The target is the ferredoxin subunit of a bacterial non-heme iron oxygenase, and the starting binder is an antibody Fv with a heavy chain (HC) and a light chain (LC), each numbered sequentially from its first residue.

Target sequence: MAMEKIAKLEDIPEGTMQHVEVGLEDVAIYHTSDGVYATSDVCTHASEQLSRGRLDGCIVACPKHGGKFDVRTGAAVAFPCVIPLQTFPVEIRDGMVYVDVD
Starting design, HC and LC: VH: EVQLVQSGAEVKKPGESLKISCKGSGYTFANSIISWVRQMPGKGLEWMGFIFPKVSKTNYAPSFQGQVTISADKSISTAYLQWSSLKASDTAMYYCARLSTRIRGVALDSWGQGTLVTVSS VL: DIQMTQSPSSLSASVGDRVTITCRASQSVEDRLAWYQQKPGKAPKLLIYAASNLQSGVPSRFSGSGSGTDFTLTISSLQPEDFATYYCQQVLTVPLTFGQGTKVEIK

The two are predicted to dock like this:
Amino acid sequence: MAMEKIAKLEDIPEGTMQHVEVGLEDVAIYHTSDGVYATSDVCTHASEQLSRGRLDGCIVACPKHGGKFDVRTGAAVAFPCVIPLQTFPVEIRDGMVYVDVD
Amino acid sequence: EVQLVQSGAEVKKPGESLKISCKGSGYTFANSIISWVRQMPGKGLEWMGFIFPKVSKTNYAPSFQGQVTISADKSISTAYLQWSSLKASDTAMYYCARLSTRIRGVALDSWGQGTLVTVSS
Amino acid sequence: DIQMTQSPSSLSASVGDRVTITCRASQSVEDRLAWYQQKPGKAPKLLIYAASNLQSGVPSRFSGSGSGTDFTLTISSLQPEDFATYYCQQVLTVPLTFGQGTKVEIK
Repeated sequence: MAMEKIAKLEDIPEGTMQHVEVGLEDVAIYHTSDGVYATSDVCTHASEQLSRGRLDGCIVACPKHGGKFDVRTGAAVAFPCVIPLQTFPVEIRDGMVYVDVD
Repeated sequence: EVQLVQSGAEVKKPGESLKISCKGSGYTFANSIISWVRQMPGKGLEWMGFIFPKVSKTNYAPSFQGQVTISADKSISTAYLQWSSLKASDTAMYYCARLSTRIRGVALDSWGQGTLVTVSS
Repeated sequence: DIQMTQSPSSLSASVGDRVTITCRASQSVEDRLAWYQQKPGKAPKLLIYAASNLQSGVPSRFSGSGSGTDFTLTISSLQPEDFATYYCQQVLTVPLTFGQGTKVEIK
């Protein structure tokens, strides 16, 4: 599957995140001051949607156990999260967000 | 297809150093964890630790903390397991394996062929 | 650390038999449980991820069930190529502990 158009960037205000389903993946889109990123929306420590948690800069906090990830790399940055998130390439073209989940 | 190719078998003496390698292909190496797994002769699988190459972050099982070093070189898609001073009890088969987090699941979905390390006096 | 205990440690069965292997975690791992098959002299091979999902290319006679602390791998009709050792592994948190293994011998 190639890059898939999923949303207008203006519909995802800076500092926010959105859940989307792309193919078989549950994906979170993060609009940070550093850019737009995409990861799996499923916390690797628990079966929780990260998009229902909190986003502080580029750090998303899982709502259940308080573990945290860096959305730019997928890296776990706070216990109890240890296993990183799957990341996906993002492109912005003509104000639209594209994601590749392949 | 995803492949992990490990360095060849080693025969060493106690006290010698050793660094074995695991080269990944068919995926974006930096984006997936590489685990190392020990299997002593006739025994089960033991998880030793892993590295997330993108940020060079490692985690070790307690029994291996301080006993081995796990590292990676992203520029050549290679992870390493190394000992500064081998012991006879390090004689085992060592596997590397990729930890997948795709499609709502976590598992070691691709395994290297193994590197047999024999340490004898 | 989360301990993983498999039962039985070994078993013998005939071709066509239904085989059941259990795995028990010392505390809940939710569905973060994988099953592997290892044949003599070969690297392990992933069979089941997330407790019940069949890995691509794995025959449908293999199935997994359970959540929390109690998990089961089932082979609905044992085949000659299923002679192997089977391992569970929890992948909720480090250390990512394996069970001790279950050796399946075909009679």

Every structure and every verdict on binding below was computed; none of it was measured in an assay.

The first variant carried one replacement in CDR-L3, LC L92E. It was a poorer predicted binder than the starting design, so Leu92 stayed. Leu92 had packed against the target's His45, while Glu92 only grazed it. A likely reason is that a charged side chain cannot replace the nonpolar contact that leucine made.

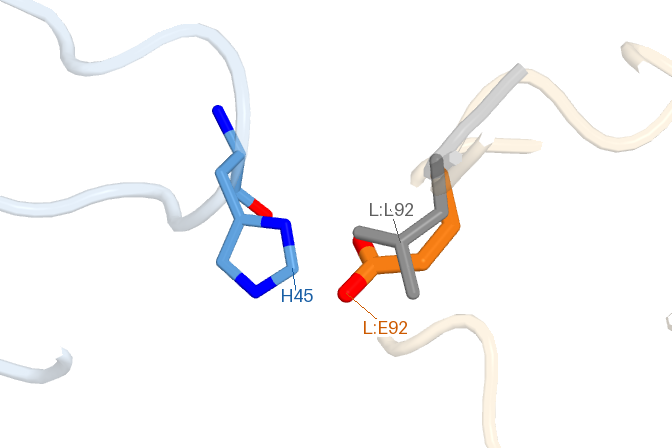
LC L92E beside the target's His45, with the old side chain in gray, the new one in orange and the target in blue. Dashes in these pictures mark polar contacts in a single prediction; the description keeps to bonds found in a majority of the models.

The next variant tested LC R32Q, in CDR-L1. Predicted binding was weaker, and the replacement was dropped. The Arg32 side chain had hydrogen-bonded to the backbone of the target's Cys43, Thr44 and Ala46 and packed on Thr44. Gln32 kept only a hydrogen bond to Ser47. Glutamine is polar but shorter and uncharged, which probably left it unable to hold as many partners.

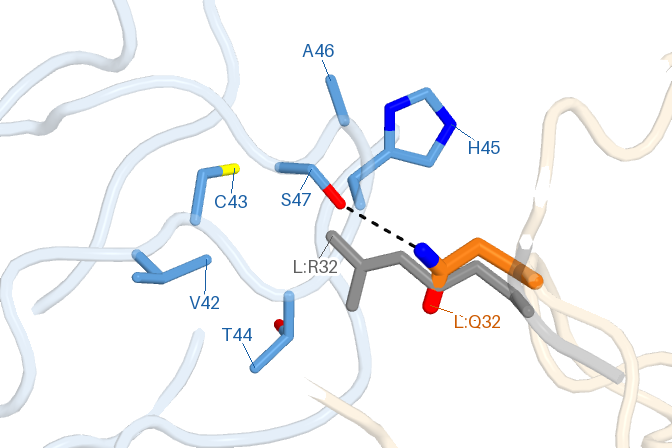
LC R32Q beside the target loop from Val42 to Ser47.

HC I103Y, in CDR-H3, came next. The modelled interface improved, and Tyr103 was carried forward into the best design so far. The backbone of residue 103 bonded to the target's Glu25 both before and after. What the tyrosine side chain added was packing on Leu24 and Glu25, plausibly because its large aromatic ring covers more surface. LC Arg32 shifted too, giving up Cys43 and Thr44 for a hydrogen bond to Ser47.

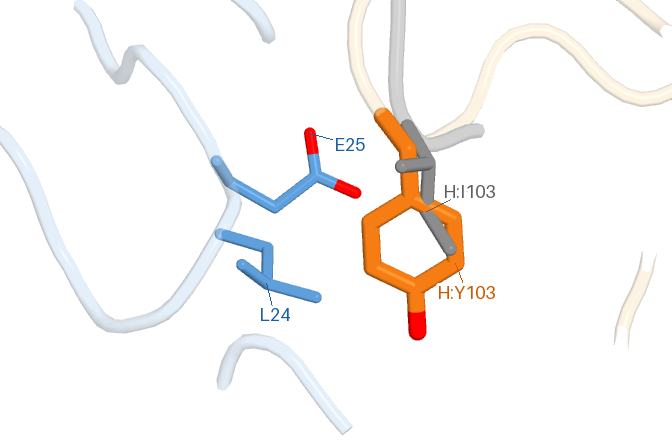
HC I103Y beside the target's Leu24 and Glu25.

HC L99G, also in CDR-H3, followed. Predicted affinity was essentially unchanged, and Leu99 was kept. Leucine had packed on the target's Ile83; glycine, with no side chain to offer, made no lasting contact. HC Ile33 also lost Ile83, and HC Arg102 lost its packing on Gln86 and Phe88. LC Glu30 and Arg32 gained hydrogen bonds, to Ser47 and to the backbone of Cys43, which may have offset the losses.

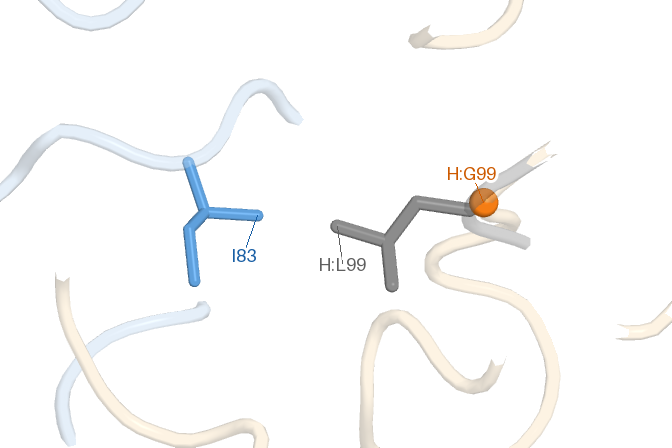
HC L99G beside the target's Ile83.

A variant with four replacements combined HC F50W, F52Y and V55S, all in CDR-H2, with LC R32Y. It was a far poorer predicted binder, and none was kept. Before the change, Phe50 packed on the target's Val82 and Ile83, Phe52 on Ala75 and Pro84, and Val55 on Thr73 and Ala75, while Arg32 hydrogen-bonded to Ser47. The variant could not be placed on the target with any confidence, so its new contacts are unknown and the blame cannot be divided among the four.

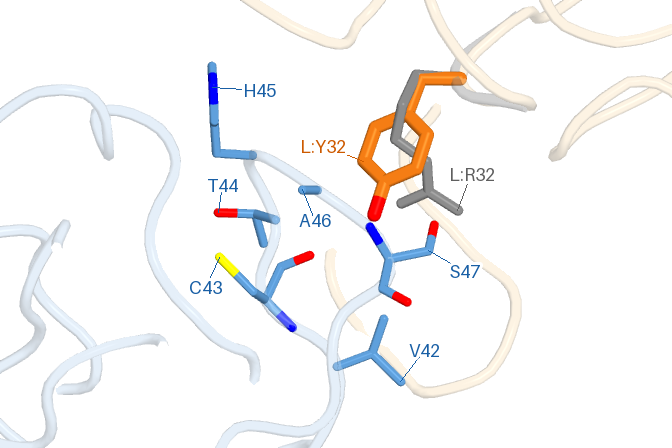
LC R32Y, laid onto the earlier design's pose, beside the target loop from Val42 to Ser47.

HC V106I made a small change near the end of CDR-H3. Predicted binding was stronger, and Ile106 joined Tyr103 in the best design so far. Val106 had only skimmed the target's Ile83, whereas Ile106 packed on both Ile83 and Thr44. The longer nonpolar side chain probably filled space that valine left open. LC Arg32 also regained the backbone of Cys43 and Thr44, although HC Thr101 lost its packing on Thr44.

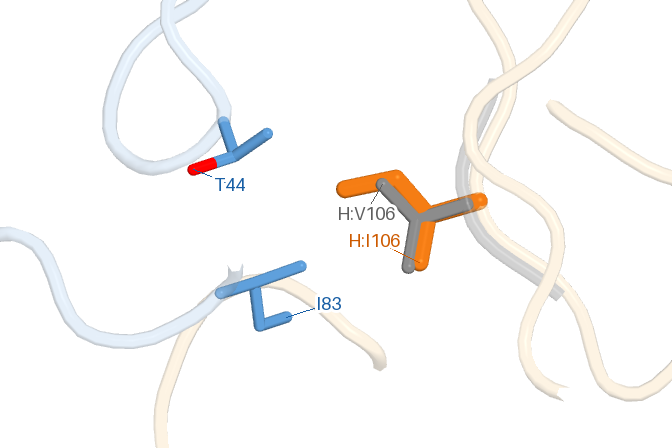
HC V106I beside the target's Thr44 and Ile83.

HC R102S turned to the middle of CDR-H3. The modelled interface deteriorated, and Arg102 was retained. That arginine had formed a salt bridge with the target's Glu25, hydrogen-bonded to the backbone of Val101, and packed on Glu25, Gln86 and Phe88. Ser102 only brushed Glu25 and Gln86. Serine is small and uncharged, so it presumably could do none of this work. Contacts elsewhere suffered as well, including the packing of HC Phe50 and the salt bridge from HC Arg104 to Asp26.

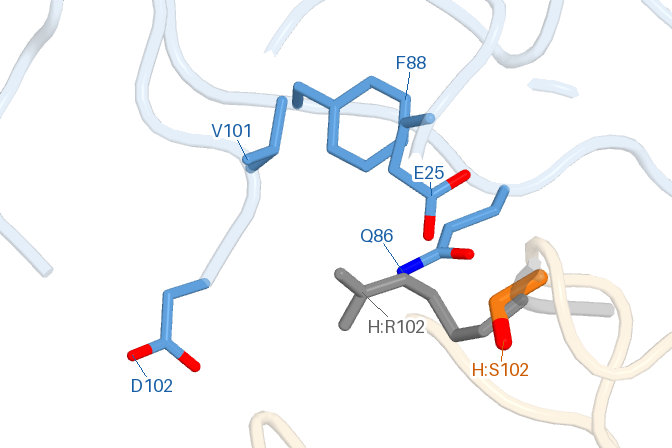
HC R102S beside the target's Glu25, Gln86, Phe88, Val101 and Asp102.

HC K57D reversed a charge in CDR-H2. It was computed to be neither favorable nor unfavorable, and Lys57 stayed. The lysine side chain had hydrogen-bonded to the backbone of the target's Ala76; aspartate was left with little more than a passing touch. The bond was lost without a predicted penalty, which suggests that it contributed little.

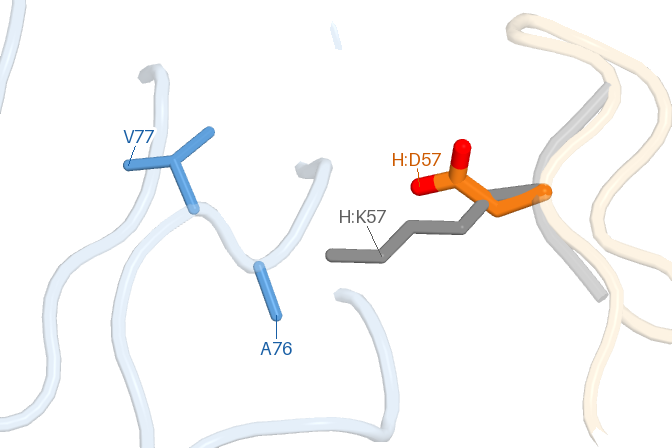
HC K57D beside the target's Ala76 and Val77.

Another combined variant carried HC F50Y and R102K with LC R32N and L92M. Predicted affinity was much lower, and all four were discarded. Tyr50 exchanged packing on the target's Val82 and Ile83 for a hydrogen bond to the backbone of Val82. Lys102 held on to Glu25 by packing and to the backbone of Val101, but lost the salt bridge, Gln86 and Phe88. Asn32 gave up the bonds of Arg32 and merely skirted His45, while Met92 still packed there. Several contacts were lost at once, so no single replacement can be held responsible.

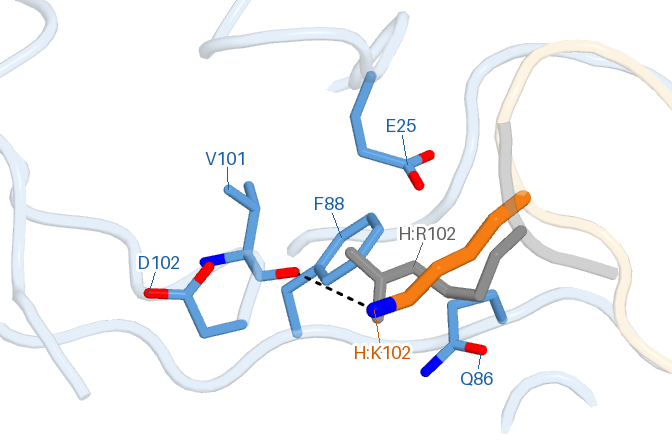
HC R102K beside the target's Glu25, Gln86, Phe88, Val101 and Asp102.

HC F52Y was then tried alone. Predicted binding held level, and Phe52 remained for the time being. Tyr52 kept the packing on the target's Ala75 and Pro84, and its side chain added a hydrogen bond to the backbone of Thr73. HC Lys54 also gained one to Thr87. The extra bonds brought no predicted gain, and the contacts do not show why.

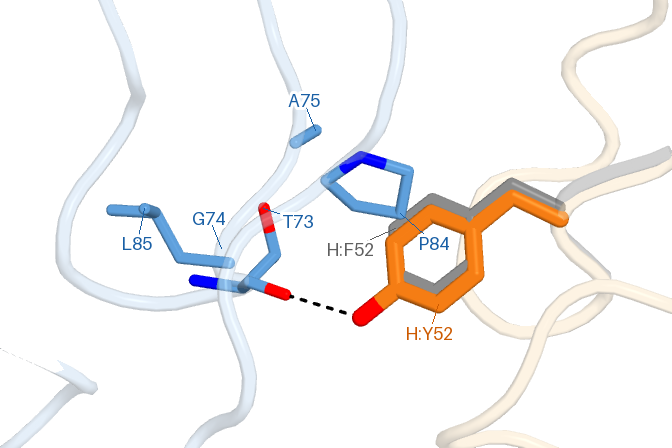
HC F52Y beside the target's Thr73, Gly74, Ala75, Pro84 and Leu85.

LC V29I, in CDR-L1, left the prediction where it was, so the valine stayed. Neither side chain had a steady contact with the target, and exchanging one nonpolar residue for a slightly larger one away from the interface would be expected to matter little.

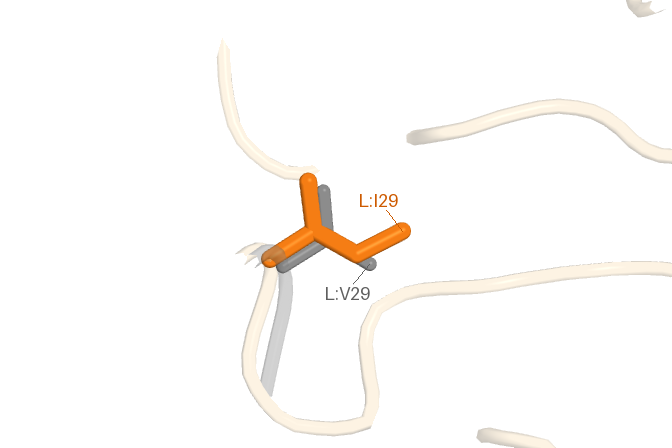
LC V29I, with no target residue close enough to be drawn.

HC R102L returned to the arginine. It was a poorer predicted binder and was not adopted. Leu102 still packed on the target's Gln86 and Phe88, but the salt bridge with Glu25 and the hydrogen bond to the backbone of Val101 were gone. An uncharged, nonpolar side chain can make neither, which probably explains much of the loss. HC Phe50 also lost Val82 and Ile83.

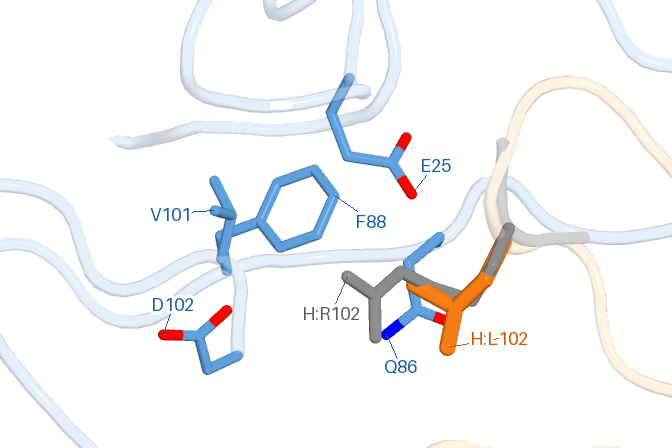
HC R102L beside the target's Glu25, Gln86, Phe88, Val101 and Asp102.

HC Y103I put isoleucine back at position 103, now alongside Ile106. Predicted binding was weaker, and Tyr103 stayed. Ile103 packed on the target's Val42 and lost Leu24 and Glu25, including the backbone hydrogen bond to Glu25. HC Ile33 and Phe50 also lost contacts around Ile83. The smaller side chain, lacking an aromatic ring, probably could not cover the same surface.

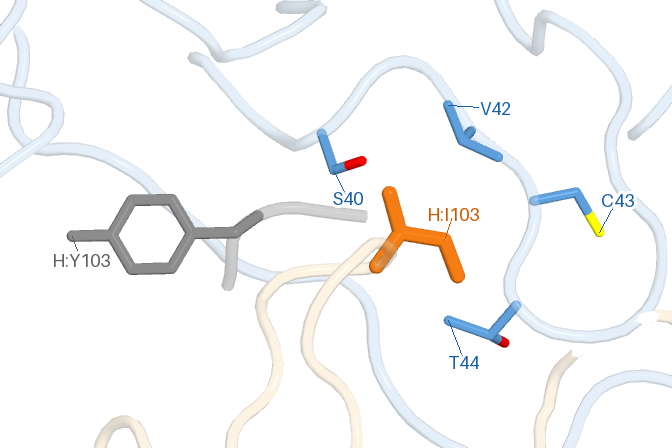
HC Y103I, with the old binder laid onto the new pose, beside the target's Ser40, Val42, Cys43 and Thr44.

The next variant joined HC F50I, L99Y and I106H with LC L96M, in CDR-L3. The modelled interface deteriorated badly, and none was kept. Ile50 scarcely met the target's Val82 and Ile83, where Phe50 had packed, and His106 kept Thr44 but lost Ile83. Tyr99 and Met96 both still packed on Ile83. Weaker nonpolar contact may be part of the cause, but the four effects cannot be separated.

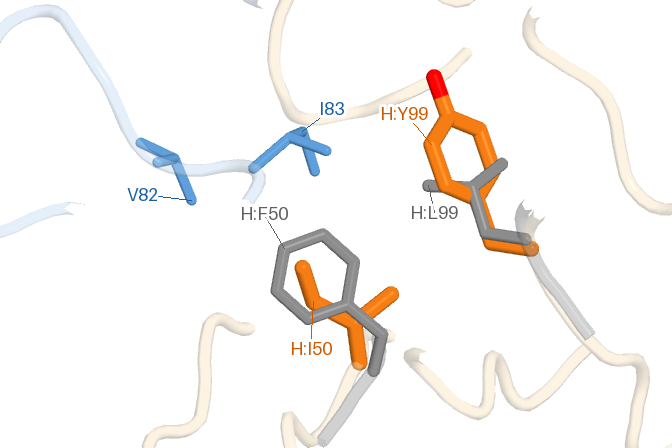
HC F50I and L99Y beside the target's Val82 and Ile83.

LC L96Y tested that CDR-L3 position by itself. It was computed to be unfavorable, and Leu96 stayed. Tyr96 still packed on the target's Ile83, and LC Arg32 even gained contacts with His45, but HC Phe50 lost its packing on Ile83. The bulkier tyrosine may have crowded its neighbor, though the contacts offer only weak support for that.

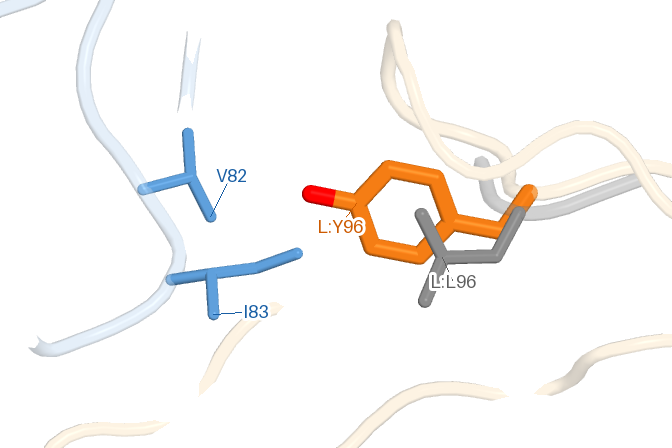
LC L96Y beside the target's Val82 and Ile83.

Four replacements then arrived together: HC F52Y and P53V in CDR-H2, LC E30D in CDR-L1 and LC N53S in CDR-L2. Predicted affinity was higher, and all four were carried forward. Tyr52 again packed on the target's Ala75 and Pro84 and hydrogen-bonded to the backbone of Thr73. The other three made no steady contact, before or after, beyond a light touch from Glu30 that Asp30 lost. HC Phe50 gained Pro84 and HC Lys54 bonded to Thr87, while HC Ile33 lost Ile83 and HC Val55 lost Ala75. F52Y alone had made no difference, so the gain came from the others or from the combination; the contacts do not settle which.

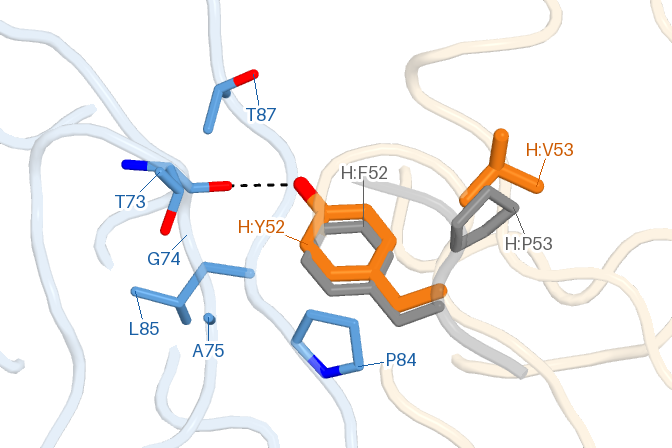
HC F52Y and P53V beside the target's Thr73, Gly74, Ala75, Pro84, Leu85 and Thr87.

HC R102F tried an aromatic ring at position 102. It was a poorer predicted binder, and Arg102 remained. Phe102 packed on the target's Gln86 and Phe88 but, like leucine, lost the salt bridge with Glu25 and the bond to the backbone of Val101. Packing alone seemingly could not make up for the missing charge.

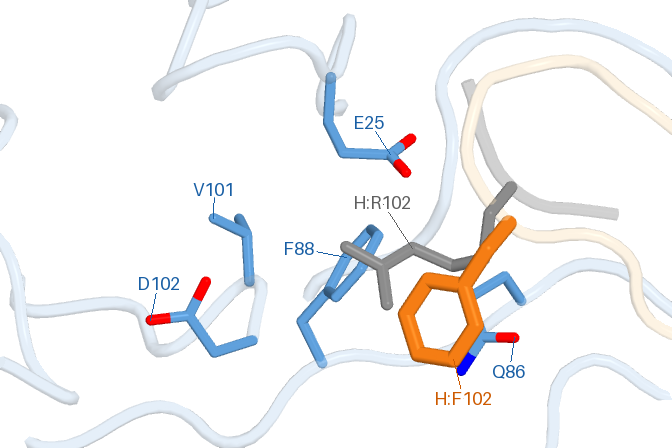
HC R102F beside the target's Glu25, Gln86, Phe88, Val101 and Asp102.

One more combined variant brought together HC F50Y, L99F and R102Y with LC L92Y. Predicted binding was far weaker, and the best design so far stood. The four original residues had covered the target's Val82, Ile83 and Pro84, then Ile83, the Glu25 region, and His45. No trustworthy placement of the variant emerged, so how those contacts changed, and which replacement did the harm, cannot be said.

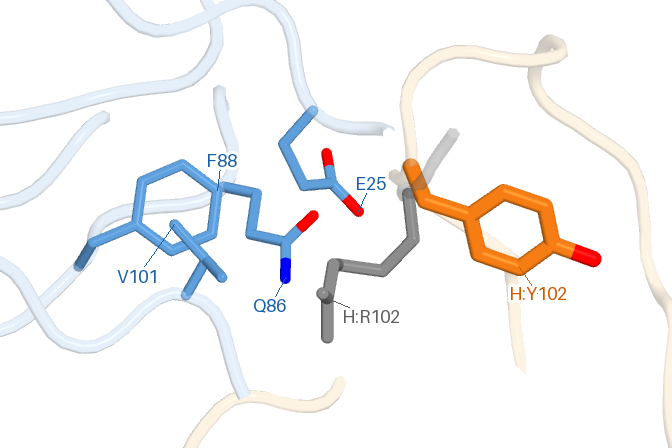
HC R102Y beside the target's Glu25, Gln86, Phe88 and Val101.

The overall best design carried HC I103Y, V106I, F52Y and P53V with LC E30D and N53S, and its predicted binding was far stronger than that of the starting design.

Final design, HC and LC: VH: EVQLVQSGAEVKKPGESLKISCKGSGYTFANSIISWVRQMPGKGLEWMGFIYVKVSKTNYAPSFQGQVTISADKSISTAYLQWSSLKASDTAMYYCARLSTRYRGIALDSWGQGTLVTVSS VL: DIQMTQSPSSLSASVGDRVTITCRASQSVDDRLAWYQQKPGKAPKLLIYAASSLQSGVPSRFSGSGSGTDFTLTISSLQPEDFATYYCQQVLTVPLTFGQGTKVEIK

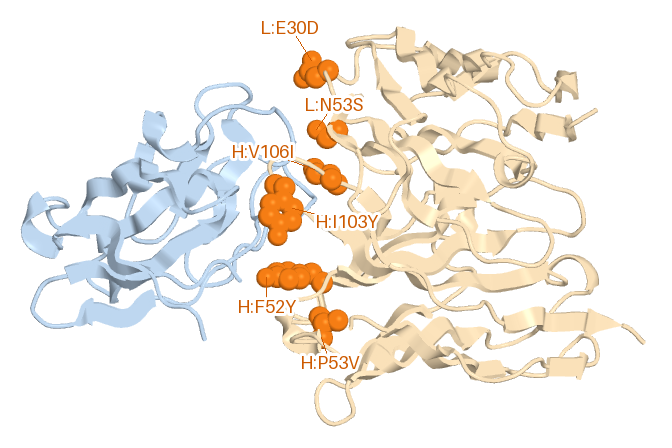
The whole final complex, with the target in pale blue, the binder in pale orange and the side chains that differ from the start as orange spheres.

The predictions favored a binder that met this target with a charged anchor beside a nonpolar patch. HC 102 called for arginine: serine, leucine and phenylalanine each lowered predicted affinity alone, and lysine and tyrosine appeared only in combinations that failed. HC 103 favored tyrosine over isoleucine, in both directions, for its cover of the target's Leu24 and Glu25. HC 106 favored isoleucine over valine, against Ile83 and Thr44. On the light chain, position 32 favored arginine over glutamine for its bonds around Cys43 to Ser47, position 92 needed a nonpolar side chain rather than glutamate at His45, and position 96 did better with leucine than tyrosine. HC Phe50 packed on the target's Val82 and Ile83, and every variant that replaced it was much worse, but always alongside other replacements, so keeping it is prudent rather than proven. HC 52 accepted phenylalanine or tyrosine, and HC 57 and 99 had room for change, since losing their contacts cost nothing in the predictions. The things to avoid are removing the charge at HC 102, placing a charge at LC 92, and changing several contact residues at once, which in these predictions usually cost a great deal and hid the cause.